A glutamine on one of the target's strands sat amid the starting interface, touched by the binder's CDR1, CDR3 and framework alike. The target was a YwqK family antitoxin from Nocardia, possibly one domain of it, and the binder was a nanobody.

Target sequence: MKRIDLAVDAVSYADDQRLEHDGEPFTGEVVEQVGGQLVSQQFYVDGIAHGPEREWWADGGRKAEGEMRHGMPVGVHRFWHRNGQLAEEREFDDAGRMIRRRKWDENGDPVEIAAGRRARRGI

Starting design: QVQLQESGGGLVQAGGSLRLSCAASGNDIYYFAMGWYRQAPGKEREFVAGIQSFTTVYADSVKGRFTISRDNAKNTVYLQMNSLKPEDTAVYYCAAADFARGKTYWGQGTQVTVSS

All structures and binding outcomes here were computed rather than measured. Numbering runs sequentially along each chain, not by an antibody scheme.

## Variant 1: Y31N, Q52M

Relative to the starting design, Y31N with Q52M made a poorer predicted binder. Tyr31 in CDR1 had rested against target Pro73 and Gly96, whereas the smaller Asn31 only grazed Gly96. Met52 in CDR2 kept target Met68 and added Gly71, but the binder shifted and lost hydrogen bonds to target Gln17 and Gln42.

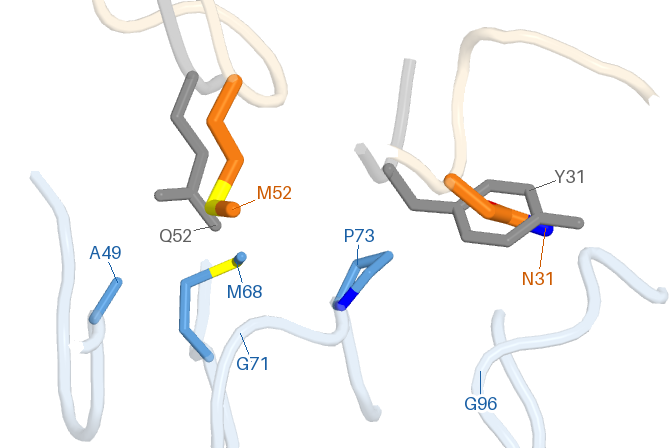
Q52M and Y31N near target Met68, Pro73 and Gly96, with old side chains gray, new ones orange and target residues blue. The close-ups each come from a single predicted structure, whose polar contacts are dashed; a bond that most other predictions lack is treated as absent in the text.

## Variant 2: D28Q, F99M

Carrying D28Q and F99M, the binder was about unchanged in predicted binding, and neither edit was kept. Binder position 28 was marginal to the interface. In CDR3, Met99 retained the phenylalanine's contacts with target Gln17, Arg18 and Ile48 while losing Asp16 and Gly71, suggesting that a flexible hydrophobic chain could stand in for the ring.

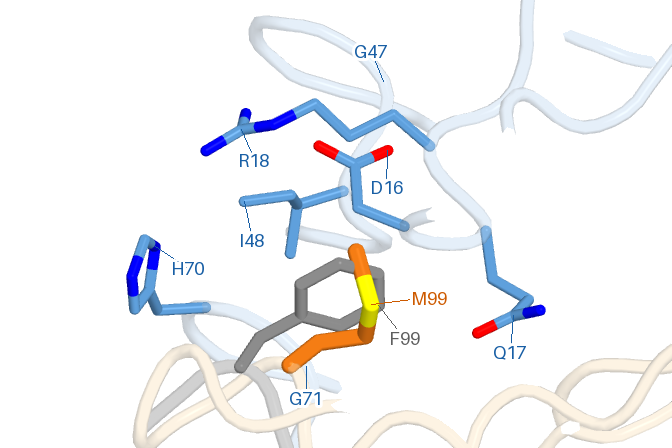
F99M beside target Gln17, Arg18 and Ile48.

## Variant 3: Y30M, F54D

Under Y30M and F54D, the modelled interface became far weaker, and no reliable pose emerged. Tyr30 had lain against target Phe79, Arg90 and Phe92, and Phe54 across a patch including target Glu53 and Glu55. A carboxylate near those glutamates would plausibly be repelled, though losing either ring could have mattered.

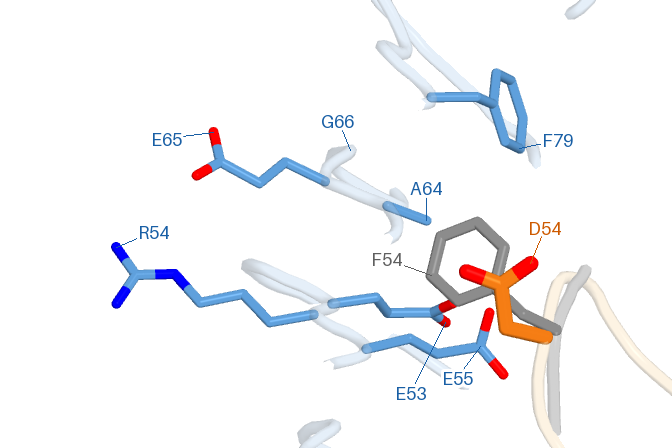
F54D laid onto the earlier pose, near target Glu53, Arg54 and Glu55.

## Variant 4: A33S, Q52E

Predicted binding after A33S and Q52E was worse than that of the starting design. Ser33 kept a backbone hydrogen bond to target Gln17 and added one from its hydroxyl. Glu52, however, left target Met68 and found no firm partner, perhaps because a charge suited this partly nonpolar surface poorly.

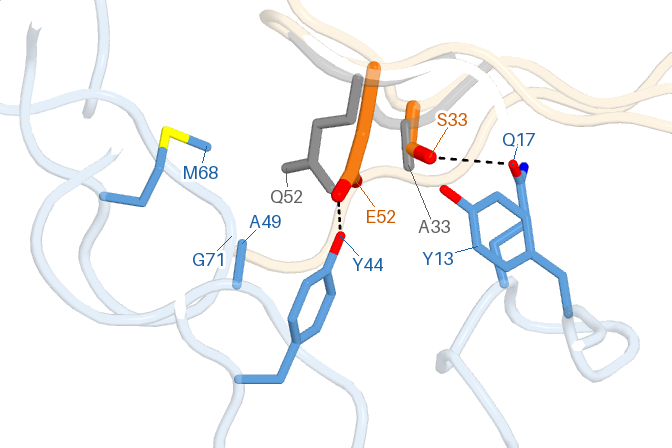
Q52E and A33S among target Tyr13, Gln17 and Met68.

## Variant 5: V57I, A95R

The computed effect of V57I with A95R was favorable, and both were carried forward. The larger Ile57 in CDR2 added target Ser12 to the valine's Val11, Tyr13 and Leu19. At the base of CDR3, Arg95 gave up a backbone hydrogen bond to target Gln17, lying against it instead and bonding to the backbone of target Asp15. Neither edit was tested alone.

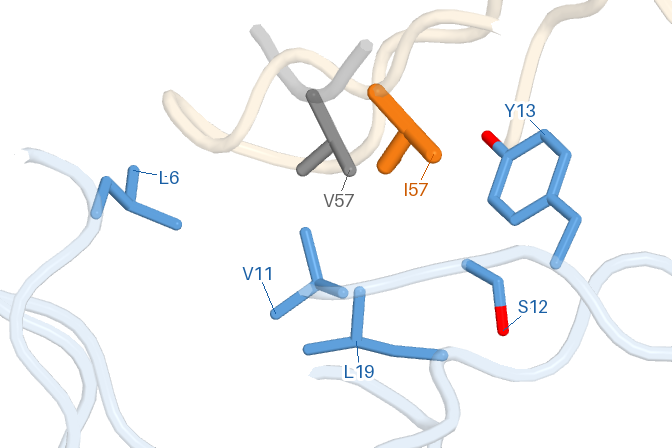
V57I beside target Val11, Ser12, Tyr13 and Leu19.

## Variant 6: Y31I, G35S

With Y31I and G35S in place, predicted engagement was far worse than for the best design so far. Ile31 held target Pro73 but lost Met68, probably lacking the ring's reach. Ser35 made no lasting contact where glycine had skimmed target Tyr13 and Gln17, and nearby binder Tyr37 lost its hold on Gln17.

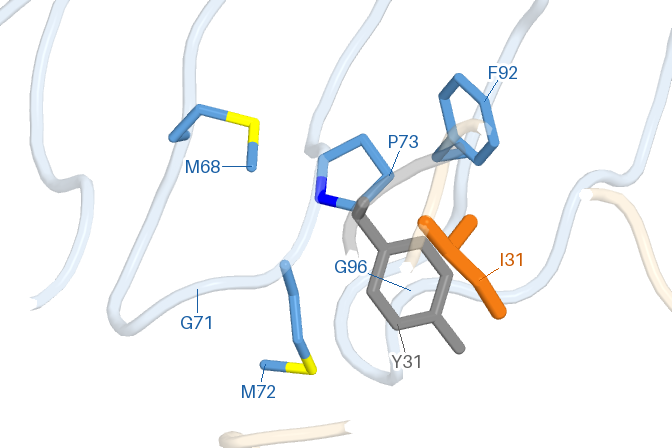
Y31I near target Met68 and Pro73.

## Variant 7: I57F, A100H

Relative to the best design so far, I57F with A100H made a far poorer predicted binder. Phe57 exchanged target Val11 and Ser12 for Leu6 and Tyr44, while His100 touched target Met72 as alanine had. The binder moved and lost backbone hydrogen bonds to target Tyr13, possibly to accommodate the added bulk.

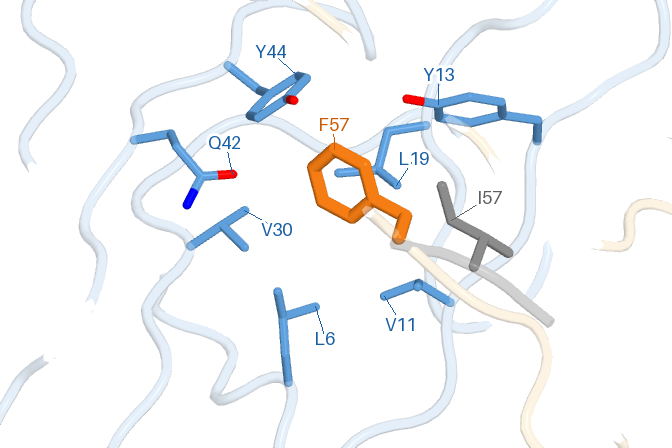
I57F among target Leu6, Tyr13, Leu19 and Tyr44.

## Variant 8: T56S, I57S

Carrying T56S and I57S, the binder was greatly impaired in predicted binding. Ser56, like threonine, only brushed target Val11. Ser57 hydrogen-bonded to that residue's backbone but lost target Tyr13 and Leu19. The polar bond may have been poor compensation for removing two branched side chains.

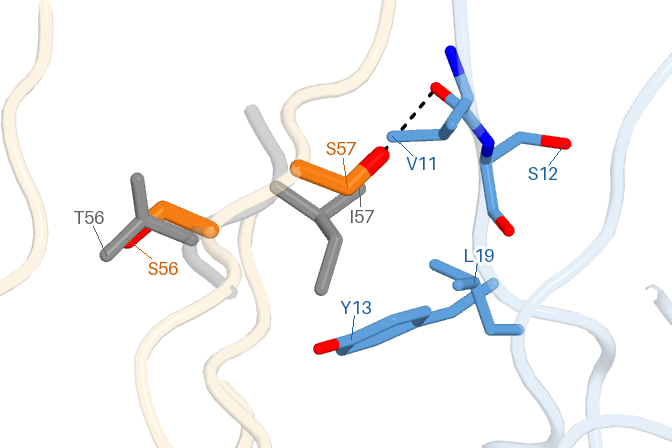
I57S and T56S near target Val11, Tyr13 and Leu19.

## Variant 9: T55S, R101I

Under T55S and R101I, the modelled interface became weaker. Thr55 had touched target Leu6 and Leu19 and hydrogen-bonded to Gln42 and Tyr44; in a shifted pose, Ser55 merely leaned on Gln42. Ile101 could not replace the arginine's hydrogen bond to the backbone of target Ala95. Either loss could have contributed.

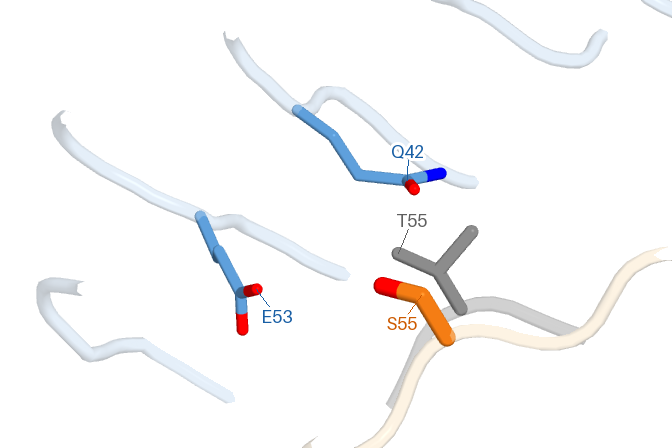
T55S near target Gln42 and Glu53, with the old binder laid onto the new pose.

## Variant 10: Y31R, Q52S

Predicted binding after Y31R and Q52S was far worse than that of the best design so far. Arg31 left the nonpolar target residues Met68 and Pro73 for Gly96 as the binder moved. Ser52, presumably too short, lost the glutamine's hydrogen bonds to the target backbone at Gly47 and Ala49.

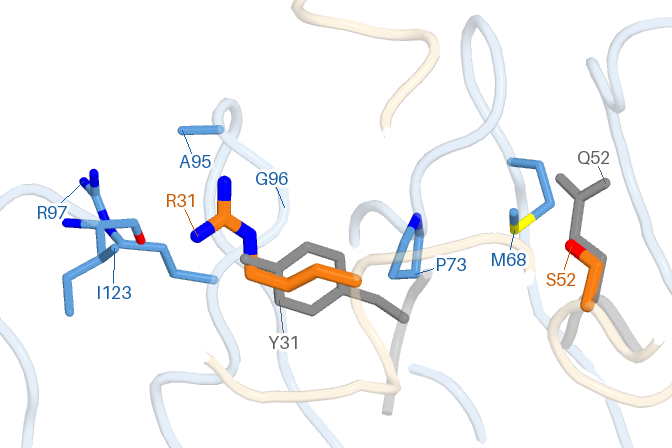
Y31R and Q52S near target Met68, Pro73 and Gly96, with the old binder laid onto the new pose.

## Variant 11: T56A, A100V

The computed effect of T56A with A100V was strongly unfavorable. Ala56 lost only a glancing contact with target Val11, and Val100 still met target Met72. Hydrogen bonds to target Tyr13 and Gln17 disappeared elsewhere, but the edited residues' own contacts did not explain so large a drop.

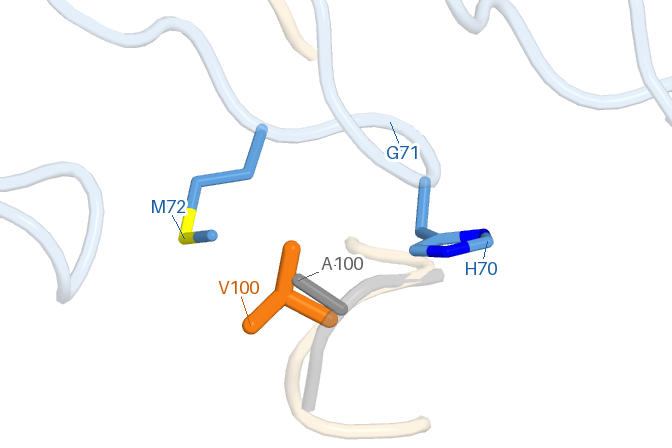
A100V beside target His70, Gly71 and Met72.

## Variant 12: Y30N, I57H

With Y30N and I57H in place, predicted engagement was worse than for the best design so far. Asn30 lost the tyrosine's contact with target Phe79 and its hydrogen bond to Glu53. His57 bonded to target Tyr13 and Gln42 but left Val11, Ser12 and Leu19 in an altered pose. The new polar contacts apparently fell short of the packing they replaced.

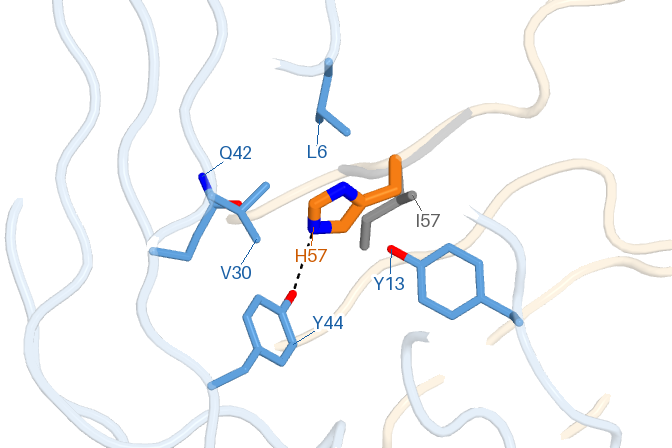
I57H near target Tyr13 and Gln42, with the old binder laid onto the new pose.

## Variant 13: F99Y, R101Y

F99Y with R101Y made a far poorer predicted binder than the best design so far. Phe99 had nestled against target Asp16, Gln17, Arg18 and Ile48, and Arg101 had bonded to the backbone of target Ala95. The variant could not be placed reliably, so the cause remained unclear.

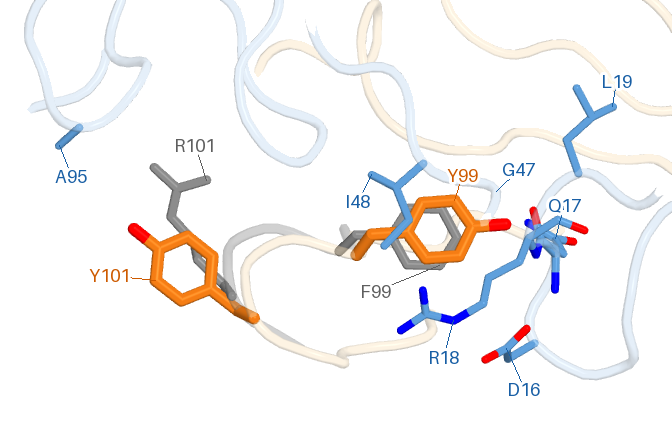
F99Y and R101Y laid onto the earlier pose, near target Gln17, Ile48 and Ala95.

## Variant 14: T55I, A97S

Carrying T55I and A97S, the binder was impaired in predicted binding. Ile55 touched target Leu6, Val30, Gln42 and Tyr44 but made none of the threonine's hydrogen bonds, suggesting a cost to removing the hydroxyl. Ser97 added a hydrogen bond to target Gln17, which alanine had only touched, while binder Tyr37 lost its own.

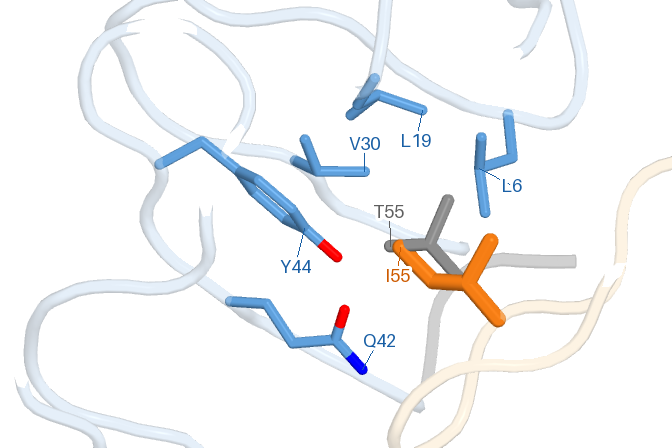
T55I among target Leu6, Val30, Gln42 and Tyr44.

## Variant 15: D28F, F99W

Under D28F and F99W, the modelled interface became far weaker. Phe28 found no stable partner at the periphery. Trp99 kept the phenylalanine's contacts and added target His70 and Gly71, but the binder shifted and lost hydrogen bonds to target Tyr13 and Gln17. The larger ring may have displaced it.

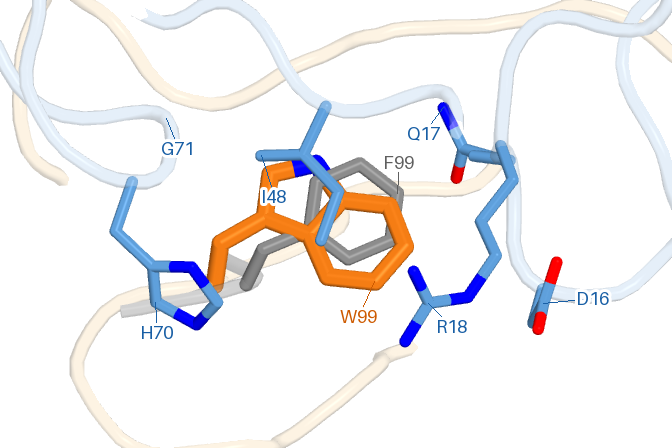
F99W among target Gln17, Ile48, His70 and Gly71.

## Variant 16: G35P, S53T

Predicted binding after G35P and S53T was better than that of the best design so far, and both were kept. Pro35 settled against target Tyr13 and Gln17, plausibly filling space left by glycine. Thr53 retained the serine's hydrogen bond to target Glu53 and added one to Gln42. Binder Ala33 and Met34 lost backbone hydrogen bonds to the target, apparently an affordable cost for the pair.

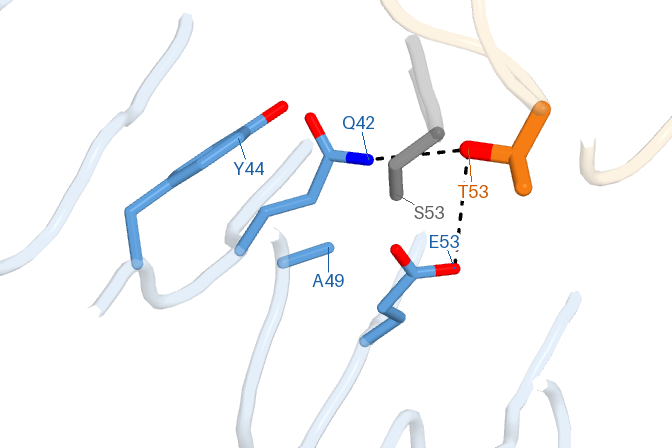
S53T beside target Gln42 and Glu53.

## Variant 17: P35G, F99Y

The computed effect of P35G with F99Y was strongly unfavorable. Gly35 surrendered the proline's packing against target Tyr13 and Gln17. Tyr99 bonded to the backbone of target Asp16 and Gln17 and kept Ile48, but lost Arg18. The missing proline, the added hydroxyl or both could have been responsible.

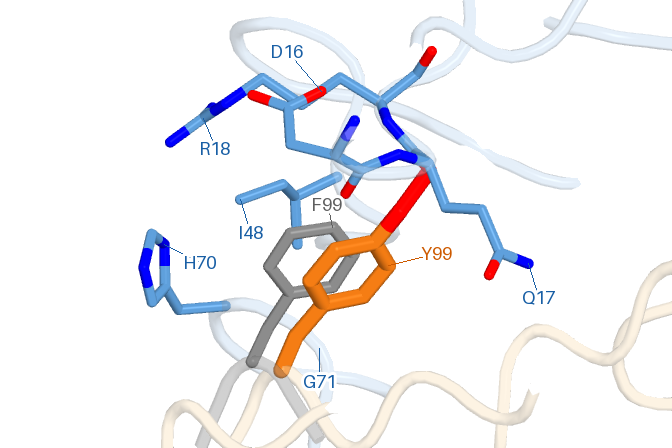
F99Y near target Asp16, Gln17, Arg18 and Ile48.

## Variant 18: I57V, R95A

With I57V and R95A in place, predicted engagement was better than for the best design so far, and both reversions were kept. Val57 retained only target Val11, and binder Ala95 lost the arginine's contacts with target Asp15 and Gln17. Those losses did not explain the gain, but binder Thr104 now hydrogen-bonded to Gln17, perhaps using space the arginine had vacated. The opposite edits had helped earlier, so their value seemed to depend on binder positions 35 and 53.

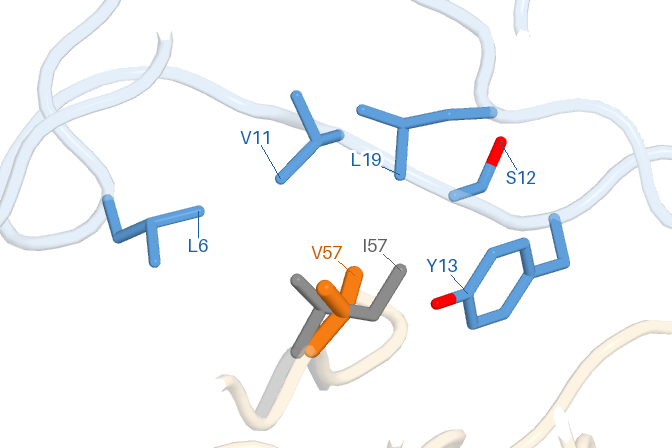
I57V near target Val11, Ser12 and Tyr13.

## The final design

Variant 18 was the best overall, with a confidently modelled interface and far better predicted binding than the start, from which it differed only by G35P and S53T.

Final sequence: QVQLQESGGGLVQAGGSLRLSCAASGNDIYYFAMPWYRQAPGKEREFVAGIQTFTTVYADSVKGRFTISRDNAKNTVYLQMNSLKPEDTAVYYCAAADFARGKTYWGQGTQVTVSS

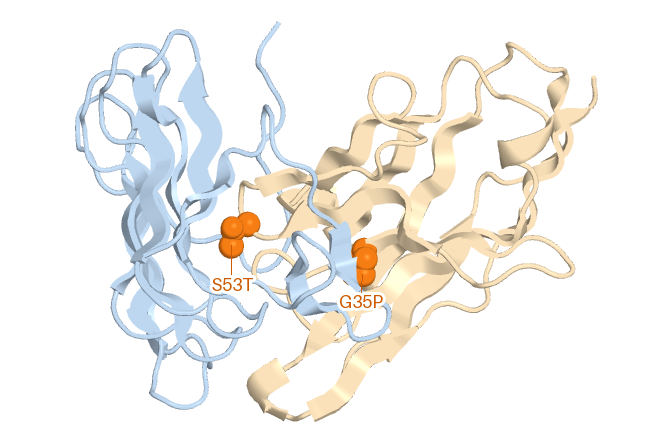
The final complex, with the target pale blue, the binder pale orange and side chains differing from the start as orange spheres.

## What the target wants

The predictions favored a binder that surrounded target Gln17 and covered Tyr13. Binder Pro35 touched both, Tyr37 and Thr104 hydrogen-bonded to the glutamine, and Ala33 and Phe47 lay against the tyrosine. Alongside Pro35 and Thr53, the smaller pair Val57 and Ala95 was preferred. Binder position 99 suited a moderately sized hydrophobic residue, phenylalanine or apparently methionine, against target Arg18 and Ile48.

In CDR2, the predictions favored threonines at 53 and 55 bonding to target Gln42, with Phe54 lying across target Glu53 to Glu55. In CDR1, they favored tyrosines, with Tyr30 on target Phe79 and Tyr31 covering target Met68 and Pro73 while bonding to His77 and Arg90.

Binder changes to avoid included removing the rings at 30, 31 or 54, replacing Gln52, Thr55, Thr56 or Arg101, placing polar or aromatic residues at 57, and enlarging 99 or 100. Each was seen only alongside another edit, so these cautions remained inferences. An added hydrogen bond or contact often failed to improve predicted binding when others were lost with it.